Design review of a nanobody against a Flavobacterium response regulator

The target was a response regulator from Flavobacterium, or possibly one domain of it. The site was mostly helical and mixed hydrophobic side chains with charged ones.

Target sequence: MEILLIDDDQDDVEIFIDALDQVGENFMICSSVDSISALHQLSFSNKLPDVIFLDINMPRMDGYEFIKEVKNIERLKDLDIILISNPPEELVIPKISHYQKVRYLAKPASYDSLKNSLSRLLDQS

Starting nanobody, numbered sequentially: QVQLVESGGALVQPGGSLRLSCAASGFTFNSILMRWYRQAPGKEREWVAGMLVRFGLTSYEDSVKGRFTISRDDARNTVYLQMNSLKPEDTAVYYCNVDQNGNYWGQGTQVTVSS

Predicted complex (target, then binder):
């Protein structure tokens, strides 16, 4: 399973990679600190990730704008995107509910909760 | 409603230059992924270069890097492919492609580099 993480915070990326390594095996994990660079990479890569984990709060192009751009490109519109951020679900879902294959995870309070949520989202039981 | 017309294909000597044009209509300046492909006789169509038009970000296949440059003219709704230091291996029909809620292709323009 190929996973792309898009988050400008290196500490969050490291925690996330560590949690993923404990949730499953044979994940190929790439990261990007910049949503515009990620969009550029996705647009011209022959190989697409199986799932994108995406932070909302990023400079220049936030996670909502990134989703809008991706869903407007035919070869990218079916990508599976999981937003991960701090706001409670009821504040985010109205902004994304009209997109196909876009889900939200409010950041869990603990590392164990993060692992359990990732296991459920990626069908790792 | 996207329509694409390529032009500029010609016969040229090795080491020469050409500029191809892809004129588009029904095209928006948001989210449009514009790409150049080529197909040589007896081969599969291959990607050459592309642009995220809104951001002006470009990408090139390794064999054309440094020789080919993609650019745009917003006033004419046109994308260009400047091809320098042409080689016989560059001989092909060149197609432009737009990806915006559908894949759209032009009819192609023939480039021939005589050996």
């Amino acid at each position: 399973m190929e996973i792309l993480l898009i988050d400008d915070d290196q500490d969050d990326v490291e925690i996330f990679i560590d949690a993923l390594d404990q949730v499953g095996e044979n994940f190929m994990i790439c990261s990007s600190v910049d949503s515009i660079s990620a969009l550029h990479q996705l647009s011209f890569s022959n190989k697409l990730p199986d799932v994108i984990f995406l932070d909302i709060n990023m400079p220049r192009m936030d996670g909502y704008e990134f989703i809008k751009e991706v869903k407007n490109i035919e070869r990218l519109k079916d990508l599976d995107i999981i937003l991960i951020s701090n706001p409670p679900e009821e504040l985010v879902i109205p902004k994304i509910s009209h997109y196909q294959k876009v889900r939200y995870l409010a950041k869990p309070a603990s590392y164990d909760s993060l692992k359990n949520s990732l296991s459920r989202l990626l069908d790792q039981s | 409603q996207v329509q694409l017309v390529e032009s500029g294909g010609a016969l040229v000597q090795p080491g020469g230059s050409l500029r191809l044009s892809c004129a588009a209509s029904g095209f928006t300046f948001n989210s449009i992924l514009m790409r150049w492909y080529r197909q040589a006789p007896g081969k599969e169509r291959e990607w050459v270069a592309g642009m995220l038009v809104r951001f002006g970000l470009t990408s090139y296949e390794d064999s054309v890097k440094g020789r080919f440059t993609i650019s745009r003219d917003d006033a004419r709704n046109t994308v260009y492919l400047q091809m320098n230091s042409l080689k016989p291996e560059d001989t092909a029909v060149y197609y432009c492609n737009v990806d915006q809620n559908g894949n759209y292709w032009g009819q192609g323009t023939q480039v021939t580099v005589s050996s």

Every structure and outcome here was computed rather than measured. Each variant was built on the running best, initially the starting design, and compared with it.

The first variant, L52R+L57I, changed two CDR2 leucines: L52 lay against target L39, H40 and S43, and L57 against target H40. With both swaps in place, the binder was predicted to underperform the running best. No reliable pose emerged, so contacts could not explain the loss.

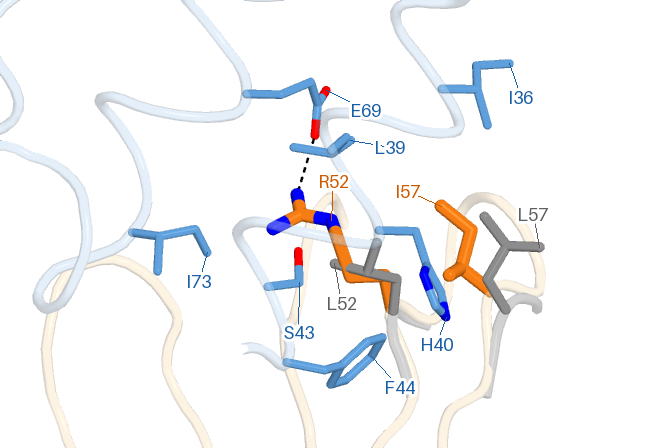
L52R+L57I near target L39, H40 and S43, with old side chains gray, new ones orange and target residues blue. Only one of the repeated predictions is pictured each time, with dashes for its possible hydrogen bonds; only those that persist from model to model count as bonds in the text.

L52F+L57V+D99H changed the same leucines and CDR3 residue D99, which touched target I73 and E74 and hydrogen-bonded to the backbone of E74 and R75. The variant was predicted to associate far less readily. Its placement was uncertain, but histidine may have failed to replace the aspartate's hydrogen bonds.

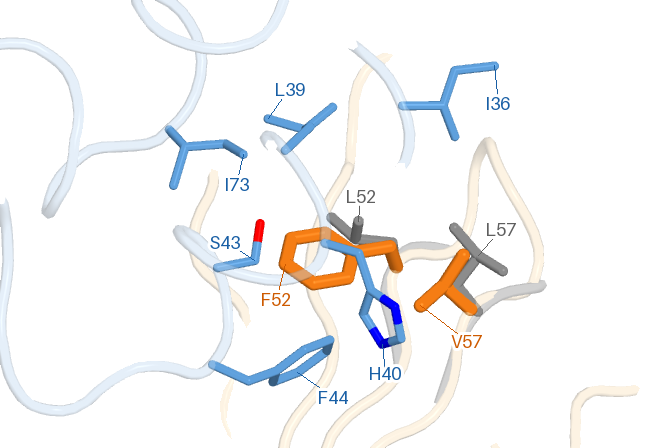
L52F+L57V overlaid on the earlier pose, near target L39, H40 and S43.

R54S+N101L replaced binder R54, salt-bridged to target E69, and binder N101, which only grazed target K71, N72 and E74. Much weaker binding was predicted. There was no dependable structure, though serine's inability to form a salt bridge offered one explanation.

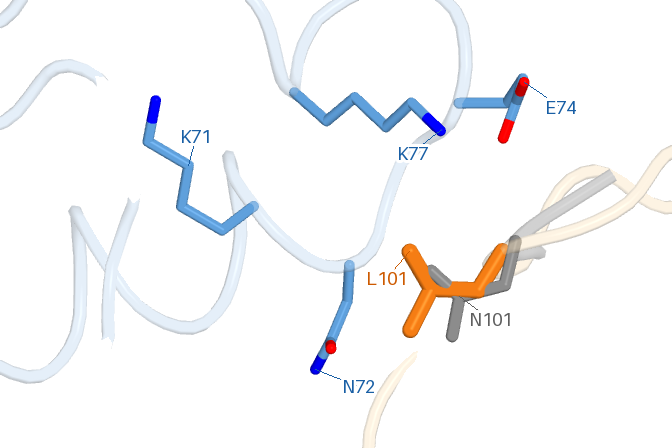
N101L beside target K71, N72, E74 and K77.

S31V+L33F+N101P altered N101 and two CDR1 residues: S31, hydrogen-bonded to target E69, and L33, resting on target S43, F44 and I73. The binder was predicted to fall short of the running best. Its pose was unresolved, and either the lost hydroxyl, the added bulk or proline's rigidity could have contributed.

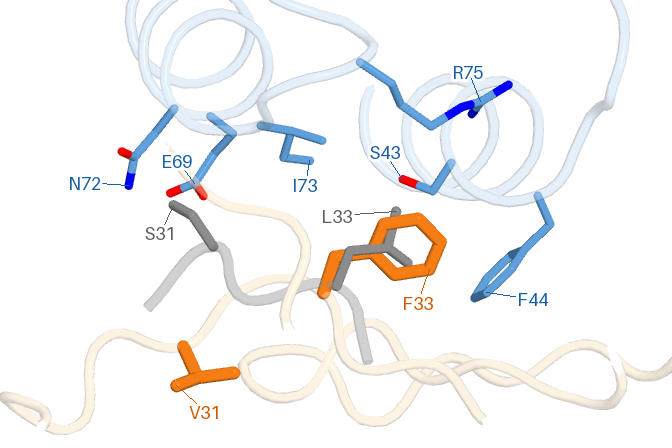
S31V+L33F near target S43, F44, E69 and I73.

G50V+R54S+S59L changed R54 along with binder G50, which skimmed target F44, and binder S59, which sat against that ring. Association was predicted to be far poorer. No trustworthy contacts were available, but a second large loss involving R54S suggested that the arginine mattered in this design.

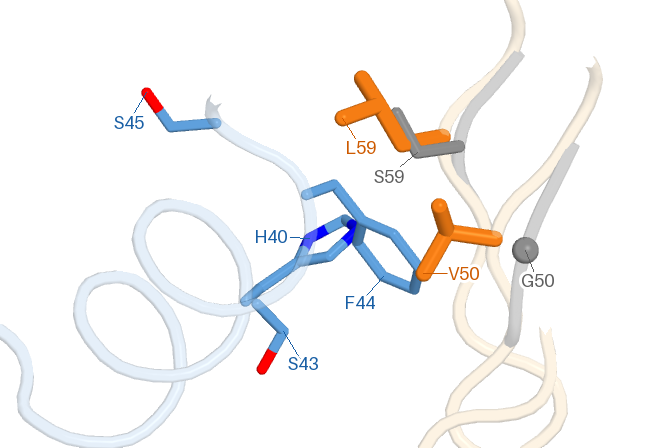
G50V+S59L overlaid on the earlier pose, near target H40, S43 and F44.

R54L+N101F put hydrophobic residues in place of the arginine paired with target E69 and the asparagine near target N72. The variant was expected to bind much more weakly. It could not be placed reliably, but leucine, like serine, offered no charge to complement the glutamate.

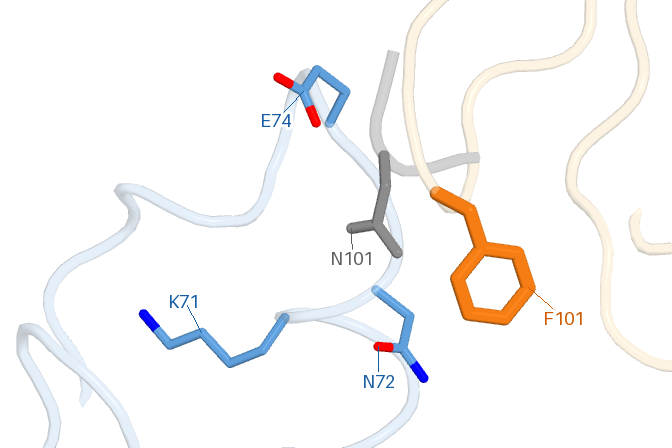
N101F beside target K71, N72 and E74.

L33P+L52E+N101R replaced N101 and both binder leucines that touched target S43. With these swaps, predicted performance fell far below the running best. The pose was uncertain; proline may have distorted CDR1, and glutamate may have been repelled by target E69.

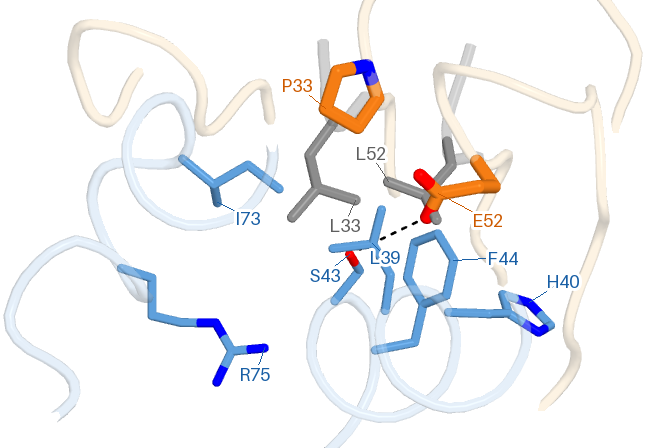
L33P+L52E near target L39, S43, F44 and I73.

G50V+N101T placed branched side chains at two positions of marginal contact, near target F44 and N72 respectively. The variant was predicted to associate far less readily. No clear pose explained this, although both G50V variants fared badly, perhaps because position 50 had little room.

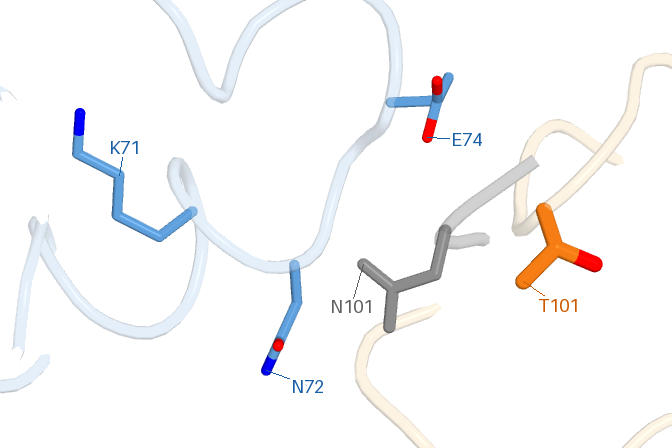
N101T beside target K71, N72 and E74.

L52R+G102F changed the leucine on target L39, H40 and S43 and a CDR3 glycine that brushed target E74. Weaker binding was expected than for the running best. Without a reliable structure the cause stayed open, though the loop may have needed glycine's flexibility.

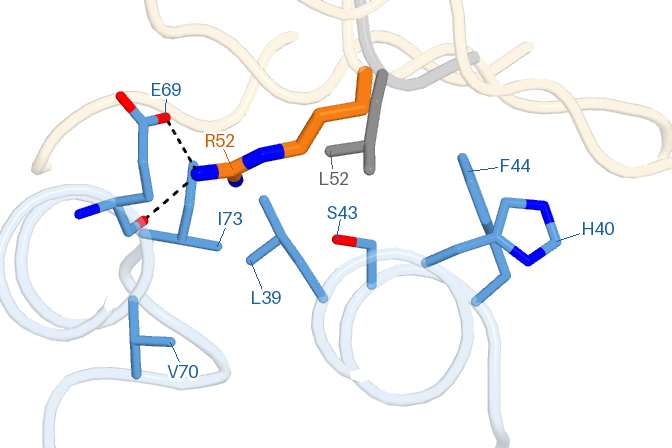
L52R among target L39, H40, S43 and E69.

R35D+S59M+N101H replaced binder R35, which sat near the like charge of target R75, together with S59 on target F44 and the lightly engaged N101. The binder was predicted to roughly match the running best, and the swaps were not kept. In the model, D35 formed a salt bridge with target R75, M59 stayed on target F44, and H101 hydrogen-bonded to target N72. These attractive contacts did not explain the lack of a gain.

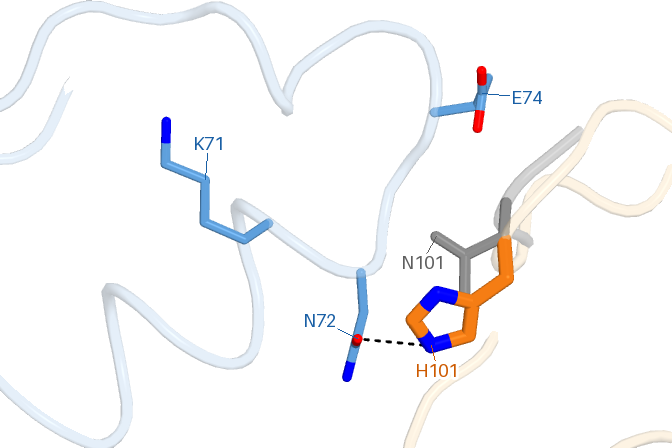
N101H beside target K71, N72 and E74.

L52R+Q100M changed the leucine on target L39, H40 and S43 and a glutamine that scarcely reached target N72. The variant was predicted to associate more readily and became the running best. R52 lay along target L39, S43, F44 and I73, and engaged target E69 through a salt bridge and a hydrogen bond to its backbone. Arginine plausibly suited this spot because it combines a hydrocarbon stem with a charged tip. Binder R35 also no longer sat near target R75. M100 made little contact, yet L52R had lost with other partners, so arginine could not take sole credit.

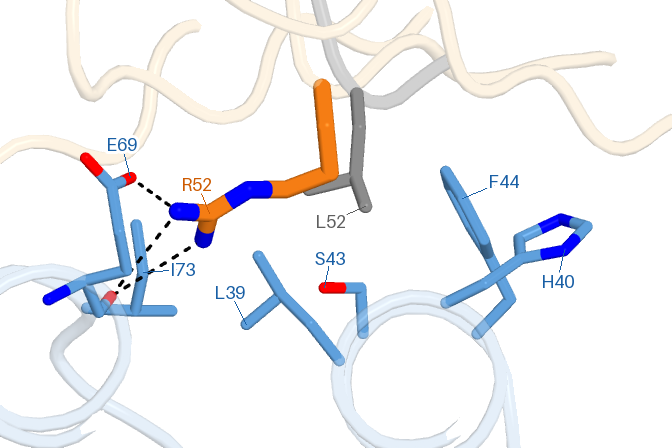
L52R among target L39, S43, F44, E69 and I73.

F55L+N101D acted on that new design, where F55 touched target L39, M61 and E69, and N101 held target N72 through packing and hydrogen bonds, one between backbones. The variant was expected to bind more weakly. L55 reached only target M61, and D101 lost the bonds to target N72. Those losses apparently outweighed new hydrogen bonds elsewhere.

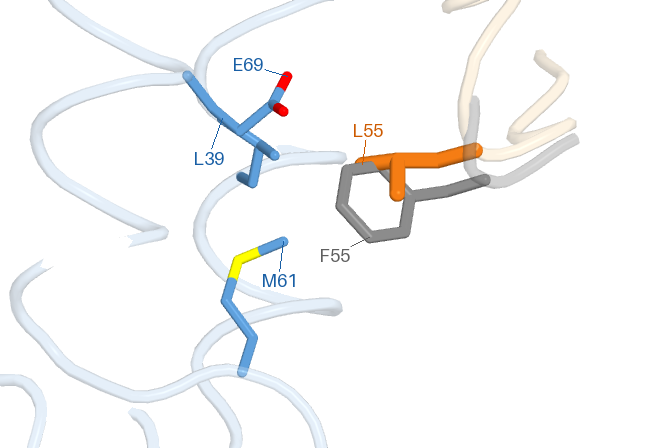
F55L beside target L39, M61 and E69.

N30D+L57I+S59D changed binder N30, which had no steady contact, L57 on target I36 and H40, and S59 on target F44. With these swaps, the binder was predicted to outperform the running best by a wide margin, and all three were carried forward. D30 formed a salt bridge with target K68, I57 additionally reached target L39, and D59 hydrogen-bonded to target H40 while still touching F44. Binder S31 gained contacts with target K68, E69 and N72, while binder R54 lost its bridge to E69. Better charge pairing and closer packing probably shared the credit.

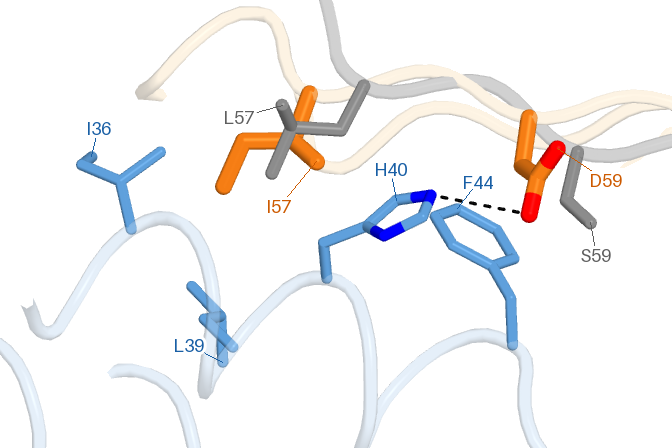
L57I+S59D near target I36, L39, H40 and F44.

R52L+F55I+D99I replaced the arginine bonded to target S43 and E69, the ring on target I36, M61, E65 and E69, and the aspartate bonded to the backbone of target E74. Association was predicted to be far poorer. No dependable pose resulted, but these aliphatic replacements could not have supplied the same polar bonds.

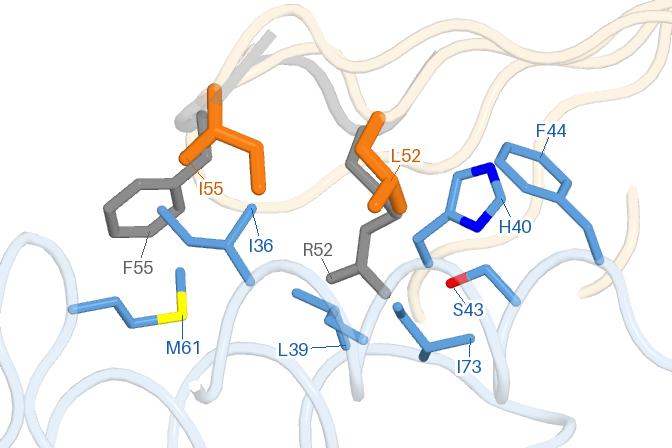
R52L+F55I near target I36, L39, S43 and M61.

L33W+T58A changed binder L33, now resting only on target F44, and T58, in faint contact with target H40 and F44. Much weaker binding was expected. The geometry was unresolved, though tryptophan may have been too large, in keeping with the earlier loss involving L33F.

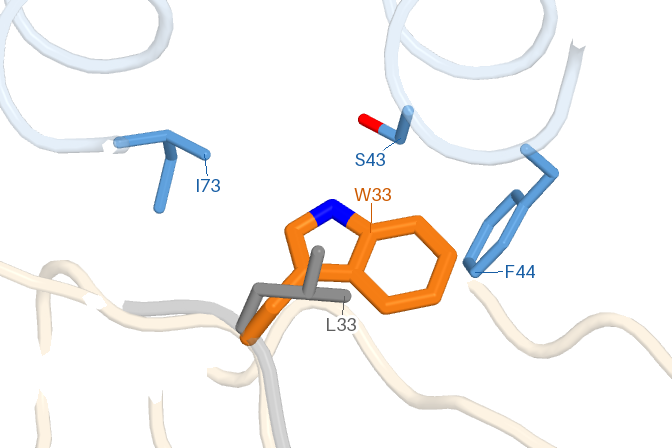
L33W overlaid on the earlier pose, near target S43, F44 and I73.

F55W+N101I changed the ring on target I36, M61, E65 and E69 and the asparagine whose backbone bonded to target N72. The binder was predicted to outperform the running best and replaced it. W55 kept those contacts, reached target R60 and hydrogen-bonded to target E69. I101 retained the backbone bond and packed against N72, while binder G102 gained a backbone hydrogen bond to target E74. The indole's larger face and NH donor likely helped, although neither swap was tried alone.

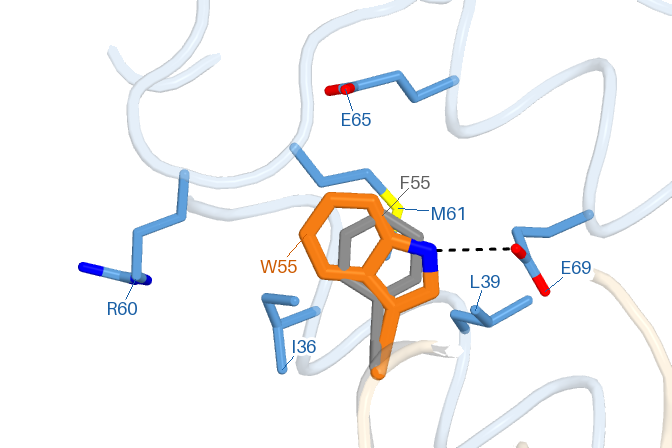
F55W among target I36, R60, M61, E65 and E69.

W55K+M100S+G102K replaced that tryptophan, the methionine grazing target N72 and the glycine bonded to target E74. The variant was predicted to associate far less readily. Its pose was uncertain, but lysine presumably could not stand in for a broad ring, even with target glutamates nearby.

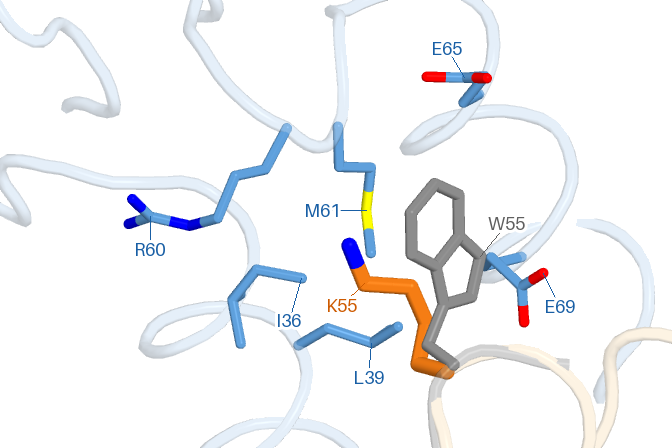
W55K overlaid on the earlier pose, near target R60, M61, E65 and E69.

R52L+I57L restored the starting leucines where R52 bonded to target S43 and E69 and I57 lay on target I36, L39 and H40. Much weaker binding was predicted. No reliable contacts emerged, but the reversal implied that the arginine's bonds, the isoleucine's shape or both mattered in this design.

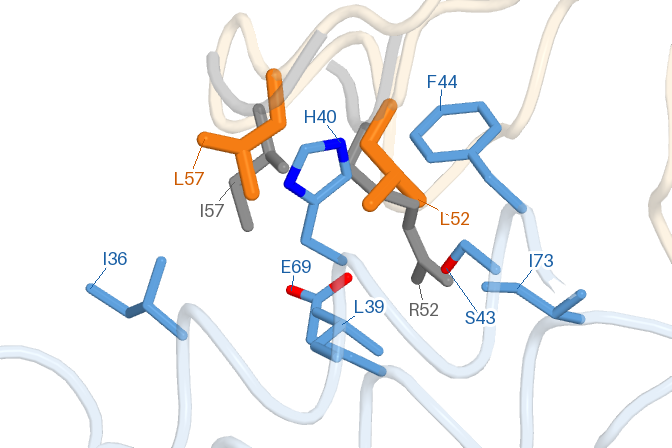
R52L+I57L near target I36, L39, H40, S43 and E69.

D99Y+G102Y replaced two CDR3 residues that hydrogen-bonded with target E74, with D99 also touching target I73. With both tyrosines in place, the binder was predicted to fall far below the running best. It had no well-defined pose; the rings may have crowded the loop away from the target.

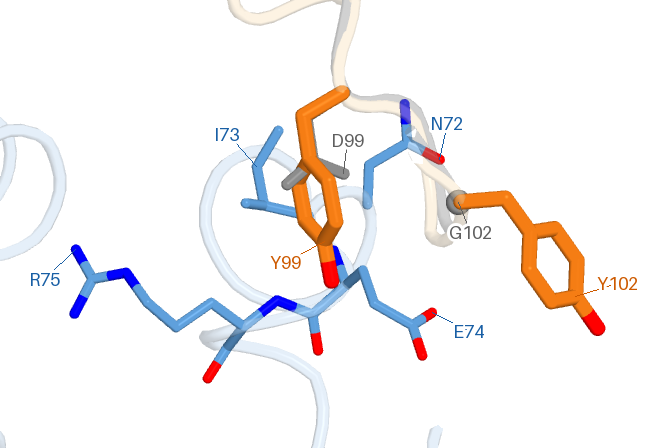
D99Y+G102Y overlaid on the earlier pose, near target N72, I73, E74 and R75.

The best design overall carried N30D+L52R+F55W+L57I+S59D+Q100M+N101I. It was predicted to bind far better than the start, and its interface was modelled with confidence.

Final sequence: QVQLVESGGALVQPGGSLRLSCAASGFTFDSILMRWYRQAPGKEREWVAGMRVRWGITDYEDSVKGRFTISRDDARNTVYLQMNSLKPEDTAVYYCNVDMIGNYWGQGTQVTVSS

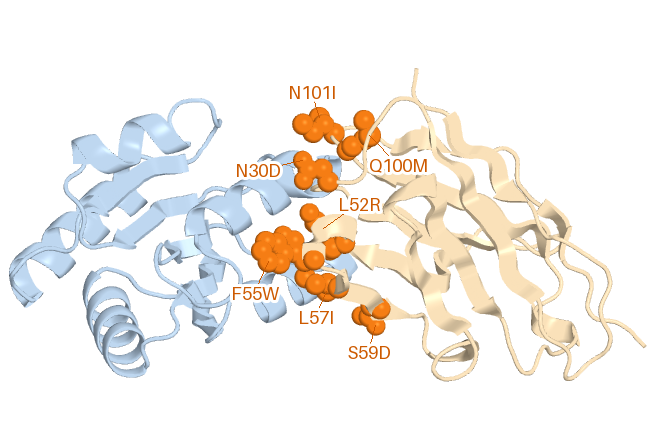
The final complex, with the target pale blue, the binder pale orange and changed side chains as orange spheres.

The predictions favored a CDR2 that covered the target's hydrophobic surface while bonding to the polar groups around it. That meant arginine at 52 for target L39, S43, E69 and I73, a large aromatic at 55 over target M61, isoleucine at 57 on target I36 and L39, and aspartate at 59 for target H40 and F44. In CDR1 they favored an acid at 30 facing target K68, with S31 retained against target E69 and L33 against target F44. In CDR3, D99, I101 and G102 held the target stretch from N72 to E74, largely through hydrogen bonds involving backbone atoms.

Because swaps always came in groups, these preferences were inferences from combinations. On that basis, the predictions argued against bulky rings at 33, valine at 50, non-aromatic residues at 55, and replacing D99 or G102. They also favored keeping binder R54, which ended up paired with target E65, though close to the like charge of target K68.